Scientist: The target is an archaeal Hsp20/alpha crystallin family protein, paired with an 88-residue minibinder.

Target: MARMKDYYVIPEHHIFLSDDRTELVFEQHLPDVRREQMSVEVLEQSICLEFQPEDGVPLSRCYGLPYDVVPSESRGSFSDGRLEVRAKLKEPLGLGKRLDLIQ

Starting binder: MRYRERYEEVAERFLERQRQERILEIYRRYEGEDLDEAVGMVVEGVSLASVRRFLRERGYTEEELNDMATFLWVVRNHRDEFIELANQ

The two are predicted to dock like this:
């Protein structure tokens, strides 16, 4: 009979922009979590997870996003314990301007 | 603290199947006037994004905001139970 753990350490997540700067990418490693024991909800300024580690208790965690996204145009995948969520930016970012530093 | 007793009741009824000690720990850590107002906003249908902005203006760190958002997300998912209890 397996015993439930008293704790689960959630690894660091990563947030970055796609190469074309049209999407926000959220990346989270969740070891010992099966796909069917996890759910993901994308909100305008957050990504919220609910998951249950093998032999653990259900956990929930929300992460704030640095940009507003469009939840209806987001997608996700989960394999080998790695969650990847891609969400379209609500306001597309423009090209940056490289500055010439003035002396 | 308008929702304290109601939250504990909802958590016990819902969380019997899930045992979410983390959510109860977050509530106990942040309970107070700001969180009570945020819960009221969520129950009345204010978006979680707007509630997060409200809390950010009160000076919480991003990690604190994430914790509070996790709790508020659970409140939103059980909004009907909170509304029902408020009408008793």
């Amino acid at each position: 009979m397996a015993r439930m753990k008293d704790y689960y350490v959630i690894p660091e997540h990563h947030i970055f922009l796609s190469d074309d700067r049209t999407e926000l990418v959220f990346e989270q490693h969740l070891p010992d979590v099966r796909r069917e024991q996890m759910s993901v909800e994308v909100l305008e300024q957050s990504i919220c997870l609910e998951f249950q580690p093998e032999d653990g208790v259900p956990l929930s965690r929300c992460y704030g996003l640095p940009y507003d996204v469009v939840p209806s145009e987001s997608r996700g995948s989960f394999s080998d314990g790695r969650l990847e969520v891609r969400a379209k930016l609500k306001e597309p970012l423009g090209l940056g301007k490289r500055l010439d530093l003035i002396q | 603290m308008r929702y304290r007793e109601r939250y504990e009741e909802v958590a016990e009824r819902f969380l019997e199947r899930q045992r979410q000690e983390r959510i109860l720990e977050i509530y106990r850590r942040y309970e107070g006037e700001d969180l009570d107002e945020a819960v009221g906003m969520v129950v009345e249908g204010v978006s979680l994004a707007s509630v997060r902005r409200f809390l950010r203006e009160r000076g919480y760190t991003e990690e604190e905001l994430n914790d509070m958002a996790t709790f508020l997300w659970v409140v939103r998912n059980h909004r009907d139970e909170f509304i029902e209890l408020a009408n008793q």

Where is the site?

Colleague: Mainly on target strands, within S39–E50 and L59–G64, including the loop residues E44 and Q45. All structures and binding outcomes here are computed, not measured. Each design is compared with the baseline, the best so far.

Scientist: Binder R22 sits near the target's like-charged R61, which E63 grazes. What is the expected outcome of R22E with E63Y?

Colleague: Probably much weaker binding, with no reliable pose. Removing a repulsion sounds helpful, but losing the acidic E63 near R61 may offset it.

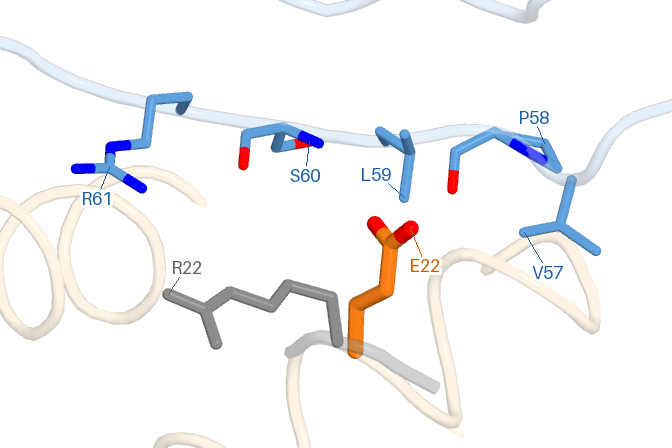
R22E overlaid on the earlier pose near target V57–R61, with the old side chain gray, the new one orange and target residues blue. Dashes in these pictures mark polar contacts in a single prediction; only those that persist from model to model count as bonds in the text.

Scientist: Binder R19 brushes target V57 and P58, and A69 brushes C62. N66 lies against C62 and Y63 and hydrogen-bonds to G64's backbone, while R76 salt-bridges E41. How would you classify R19W, N66M, A69F and R76K together?

Colleague: Strongly affinity-reducing, by prediction, and the placement becomes uncertain. Methionine cannot reproduce asparagine's hydrogen bonding, and the aromatics may crowd the interface.

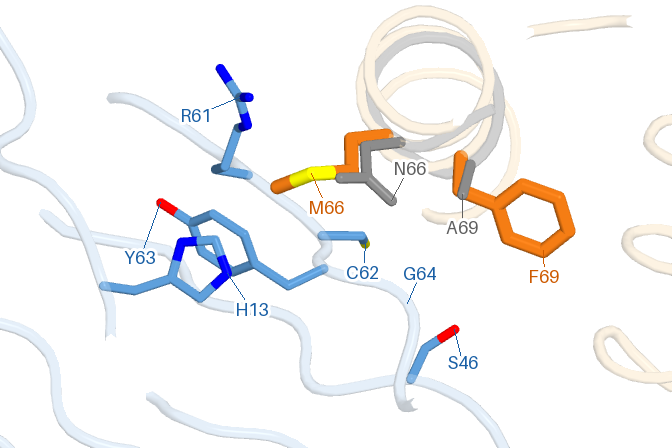
N66M and A69F overlaid on the earlier pose near target R61–G64.

Scientist: Binder R52 skims target S46 and G64, and R53 salt-bridges D68. R19 and E63 make their light contacts. Does combining R19K, R52P, R53L and E63K gain or lose affinity?

Colleague: It is predicted to lose affinity, leaving no dependable pose. Proline may disrupt helix 4, and leucine cannot form a salt bridge.

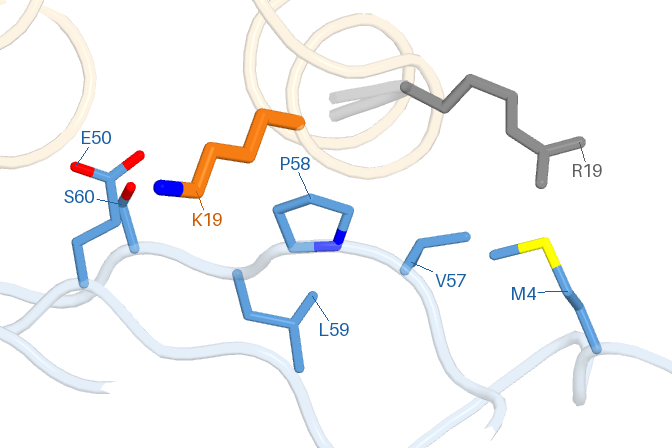
R19K overlaid on the earlier pose near target V57–S60.

Scientist: Binder Q20 rests on target P58, F54 has no lasting contact, and N66 bonds to G64. W73 hydrogen-bonds to E41 and covers E41, C48, L49, E50, S60 and C62. Are Q20N, F54Y, N66S and W73F an upgrade?

Colleague: No, a large predicted downgrade, without a trustworthy pose. Phenylalanine lacks tryptophan's ring NH, and serine may not reach G64.

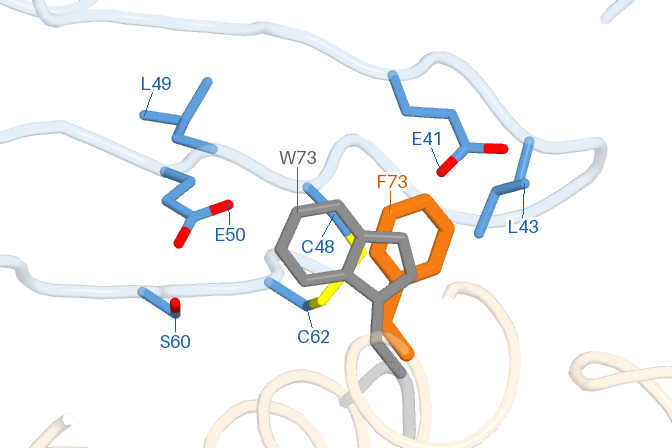
W73F overlaid on the earlier pose near target E41, C48 and C62.

Scientist: Binder Y27 has no regular target contact, while N66 meets C62, Y63 and G64. Do Y27K and N66D improve binding?

Colleague: Yes, predicted binding goes up, and this becomes the baseline. D66 keeps the Y63 packing and G64 hydrogen bond, and K27 makes no stable contact. Aspartate preserves asparagine's shape and can accept a backbone NH's hydrogen bond, but the contacts don't explain the gain.

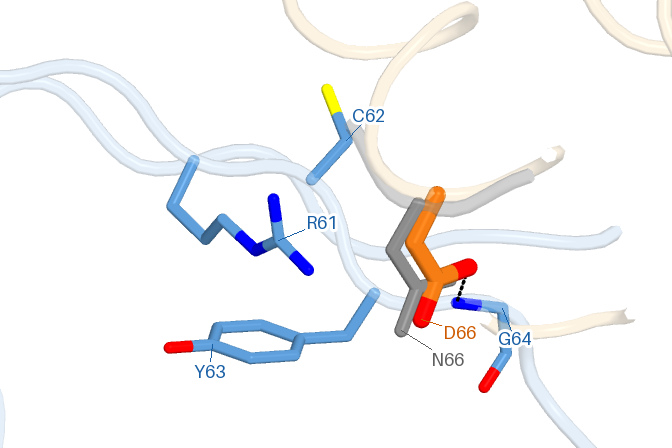
N66D beside target R61–G64.

Scientist: Binder L48 leans on target L43, A49 grazes E44 and Q45, and R76 pairs with E41. T70 lies along S60–C62, hydrogen-bonding to C62's backbone. What should we expect from L48W, A49L, T70P and R76Y?

Colleague: Probably greatly diminished binding, with no settled pose. Proline removes threonine's hydroxyl and may kink helix 5, while tyrosine gives up the charge facing E41.

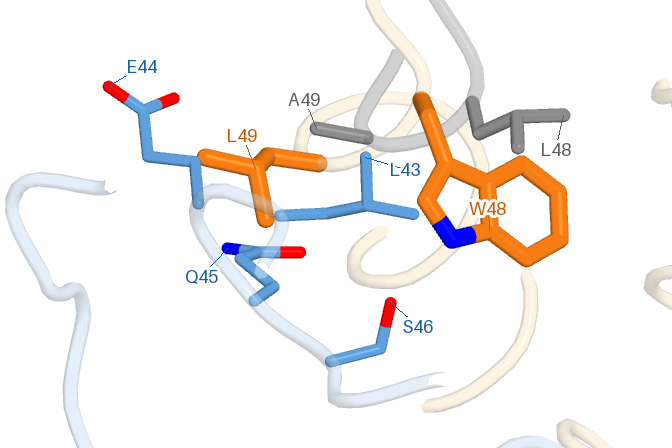
A49L and L48W overlaid on the earlier pose near target L43–S46.

Scientist: Binder Q20 now just brushes target E50, P58 and S60, and R52 brushes Q45 and G64. How do Q20F and R52L classify?

Colleague: As sharply affinity-reducing in the prediction, which finds no convincing pose. Both put hydrophobic groups in largely polar surroundings, which may be costly.

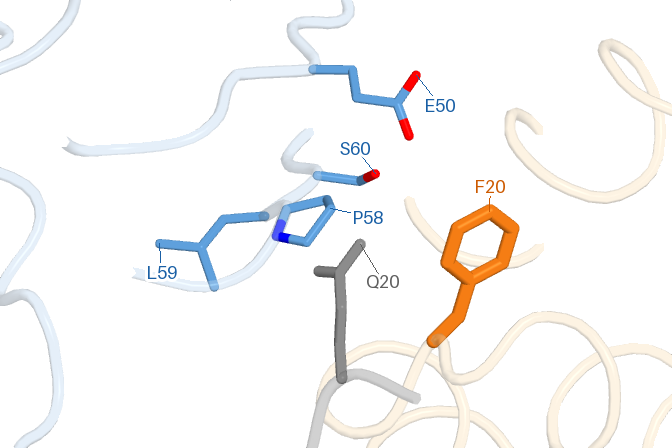
Q20F overlaid on the earlier pose near target E50 and P58–S60.

Scientist: R52 has those light contacts, and binder D66 holds target Y63 and G64. Is affinity gained or lost with R52A and D66E?

Colleague: Much is predicted to be lost, along with a clear pose. Glutamate's extra carbon may misplace the group bonding to G64, though losing R52 could also matter.

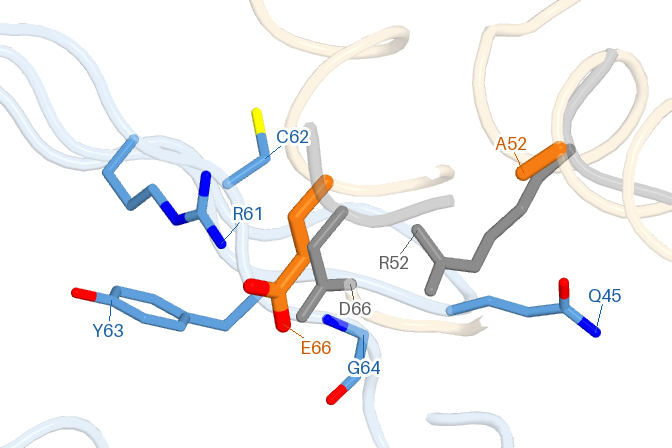
D66E and R52A overlaid on the earlier pose near target Q45 and R61–G64.

Scientist: Binder W73 spans the target strands and bonds to E41, while H78 has no steady partner. Is W73Y with H78R an upgrade?

Colleague: Yes, a predicted upgrade, so both carry forward. Y73 still packs against E41, C48 and C62, but loses the hydrogen bond and other packing. R78 gains a salt bridge to target E50, which may outweigh that loss.

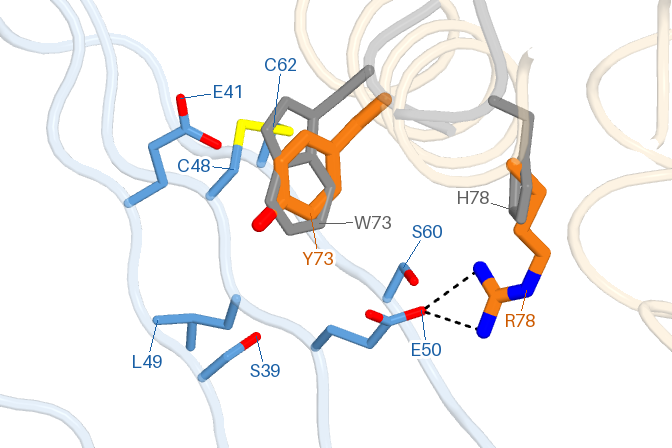
W73Y and H78R near target E41, C48, E50 and C62.

Scientist: Binder E8, E16 and A86 lack consistent target contacts, and Y73 sits on E41, C48 and C62. Do E8R, E16D, Y73W and A86L make it bind better?

Colleague: Yes, modelled binding rises, giving a new baseline. W73 recovers its E41 hydrogen bond and broad packing. D16, in a binder loop, packs against target L59 and salt-bridges R61. Either could explain the gain, whereas R8 and L86 form no lasting contacts.

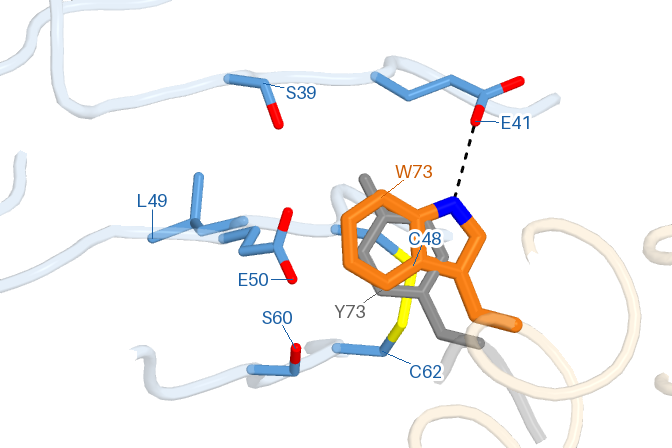
Y73W near target E41, C48–E50, S60 and C62.

Scientist: Binder A49 skims target E44 and Q45, and R52 skims Q45, S46 and G64. What is expected of A49V with R52N?

Colleague: Probably far weaker binding, and the pose is unresolved. Such light contacts explain little, though both new residues favor helices less than the old ones.

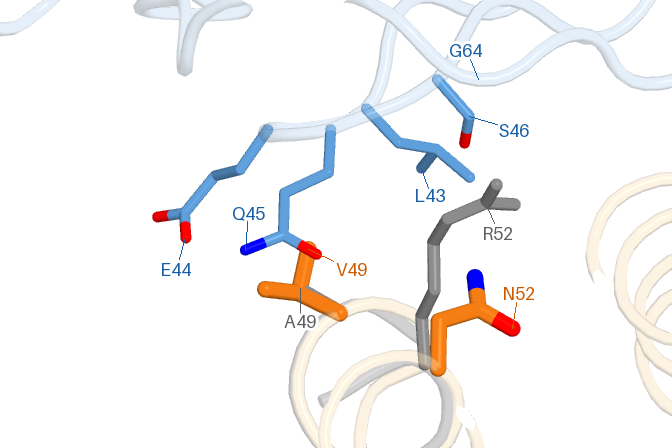
R52N and A49V overlaid on the earlier pose near target L43–S46 and G64.

Scientist: Binder D16 engages target L59 and R61, and D66 engages C62–G64. Are D16Q and D66V enhancing, reducing or neutral?

Colleague: Heavily affinity-reducing, as computed, with no assured pose. Glutamine lacks the charge for R61, and valine's side chain cannot hydrogen-bond to G64.

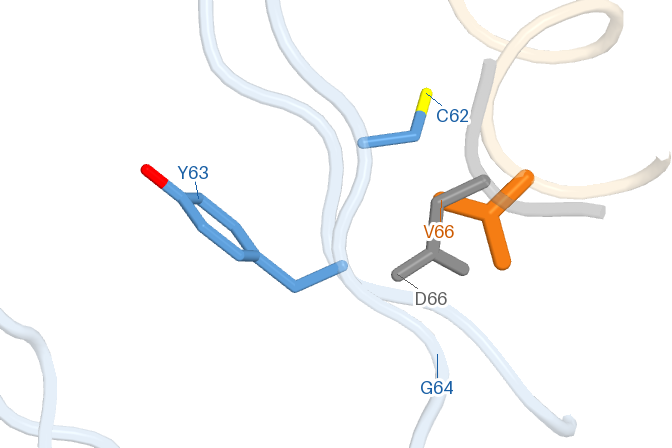
D66V beside target C62–G64.

Scientist: Binder A49 grazes the target loop, where R53 now salt-bridges E44 and R56 hydrogen-bonds to Q45. R76 pairs with E41. Do A49I, R53K, R56Y and R76L gain or lose affinity?

Colleague: They bring a large predicted loss and an uncertain placement. Lysine keeps its charge, but leucine abandons the E41 pairing, and tyrosine may not replace arginine at Q45.

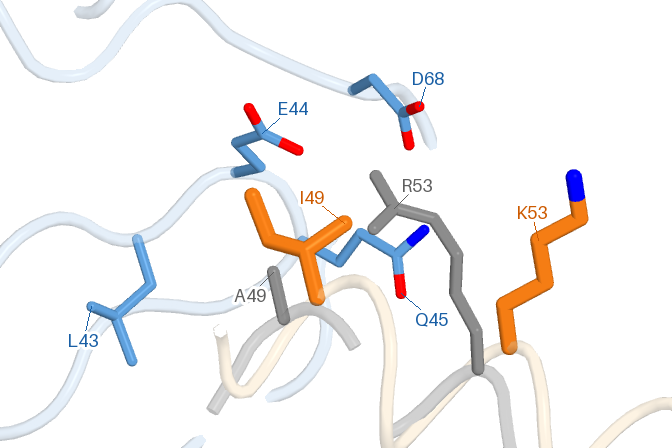
A49I and R53K overlaid on the earlier pose near target L43–Q45 and D68.

Scientist: Binder L48 packs against target L43, and R53 pairs with E44. Is L48Y with R53Q an upgrade?

Colleague: No, a steep predicted downgrade. Y48 still meets L43, and binder A49 settles against Q45, but Q53 has no stable contact. The missing salt bridge is a plausible cause, although tyrosine's bulk may contribute.

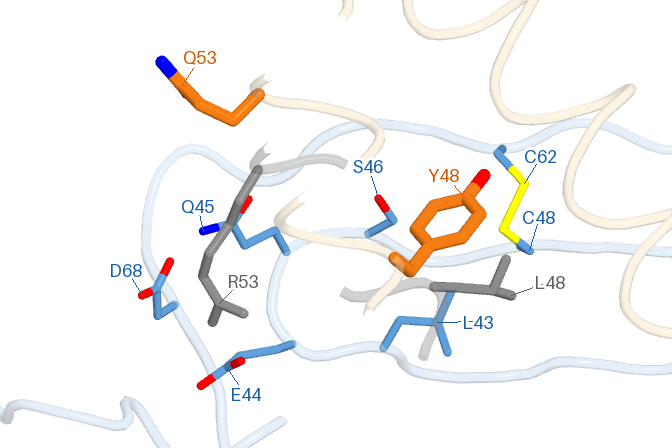
L48Y and R53Q near target L43–S46.

Scientist: Binder T70 touches target S60 and bonds to C62's backbone, and W73 covers the strands. Do T70E and W73F help binding?

Colleague: No, it is predicted to bind far worse, with no secure pose. Glutamate may be too long for threonine's place. Since a design with Y73 fared well, a smaller ring alone may not explain the drop.

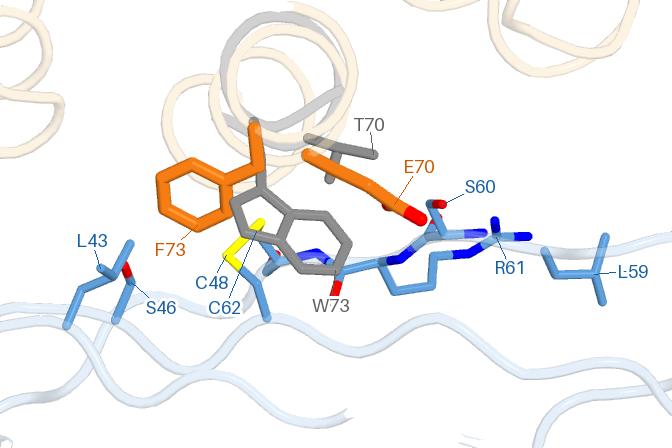
W73F and T70E overlaid on the earlier pose near target C48 and S60–C62.

Scientist: Binder R53 pairs with target E44, and A69 lightly touches C62. What is the likely outcome of R53Q with A69D?

Colleague: Probably much poorer binding, without a credible pose. Glutamine again removes the charge facing E44, and aspartate may bury a charge against C62.

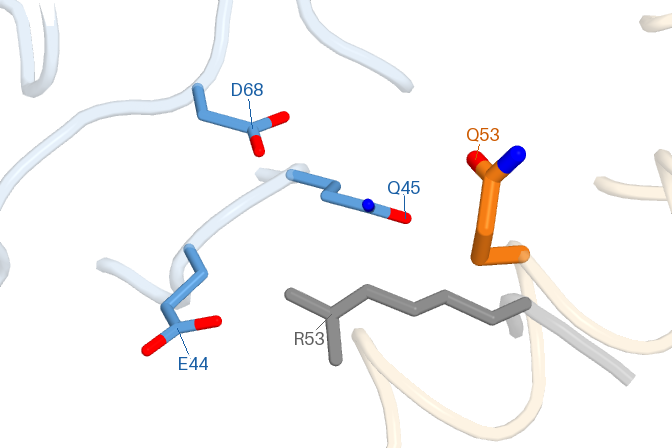
R53Q overlaid on the earlier pose near target E44, Q45 and D68.

Scientist: Which design is best overall?

Colleague: The one carrying E8R, E16D, Y27K, N66D, H78R and A86L, with W73 restored. Its predicted binding is far better than the start's, and its modelled interface is confident.

Final binder: MRYRERYREVAERFLDRQRQERILEIKRRYEGEDLDEAVGMVVEGVSLASVRRFLRERGYTEEELDDMATFLWVVRNRRDEFIELLNQ

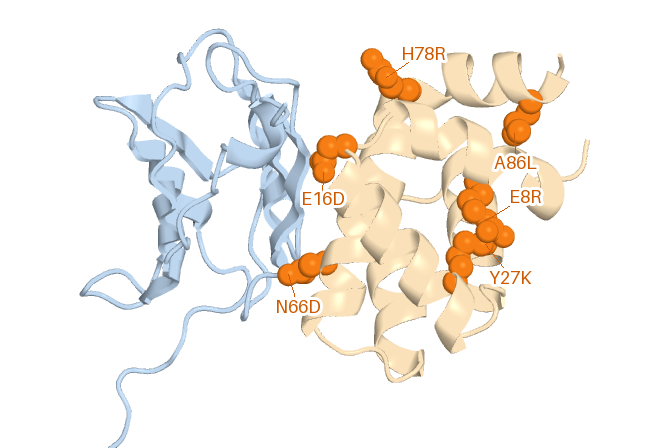
The final complex, with the target pale blue, the binder pale orange and side chains that differ from the start as orange spheres.

Scientist: So what does this target want from a binder?

Colleague: The predictions favor a helix presenting a large aromatic at 73, with tryptophan covering the strands and hydrogen-bonding to target E41. They favor short polar side chains at the target's backbone, with binder T70 bonding to C62 and D66 to G64, and leucine at 48 against target L43.

Around these, they favor complementary partners: binder D16 for target R61, R53 for E44, R56 for Q45 and R76 for E41. Binder R78's bridge to E50 does not persist in the final model, and R19 remains against R61 despite the like charge.

They disfavor helix prolines, extra bulk at 48, 49 or 69, longer or hydrophobic residues at 66, and replacing arginine at 52, 53 or 76. Every swap came with others, so these preferences are inferences from combinations.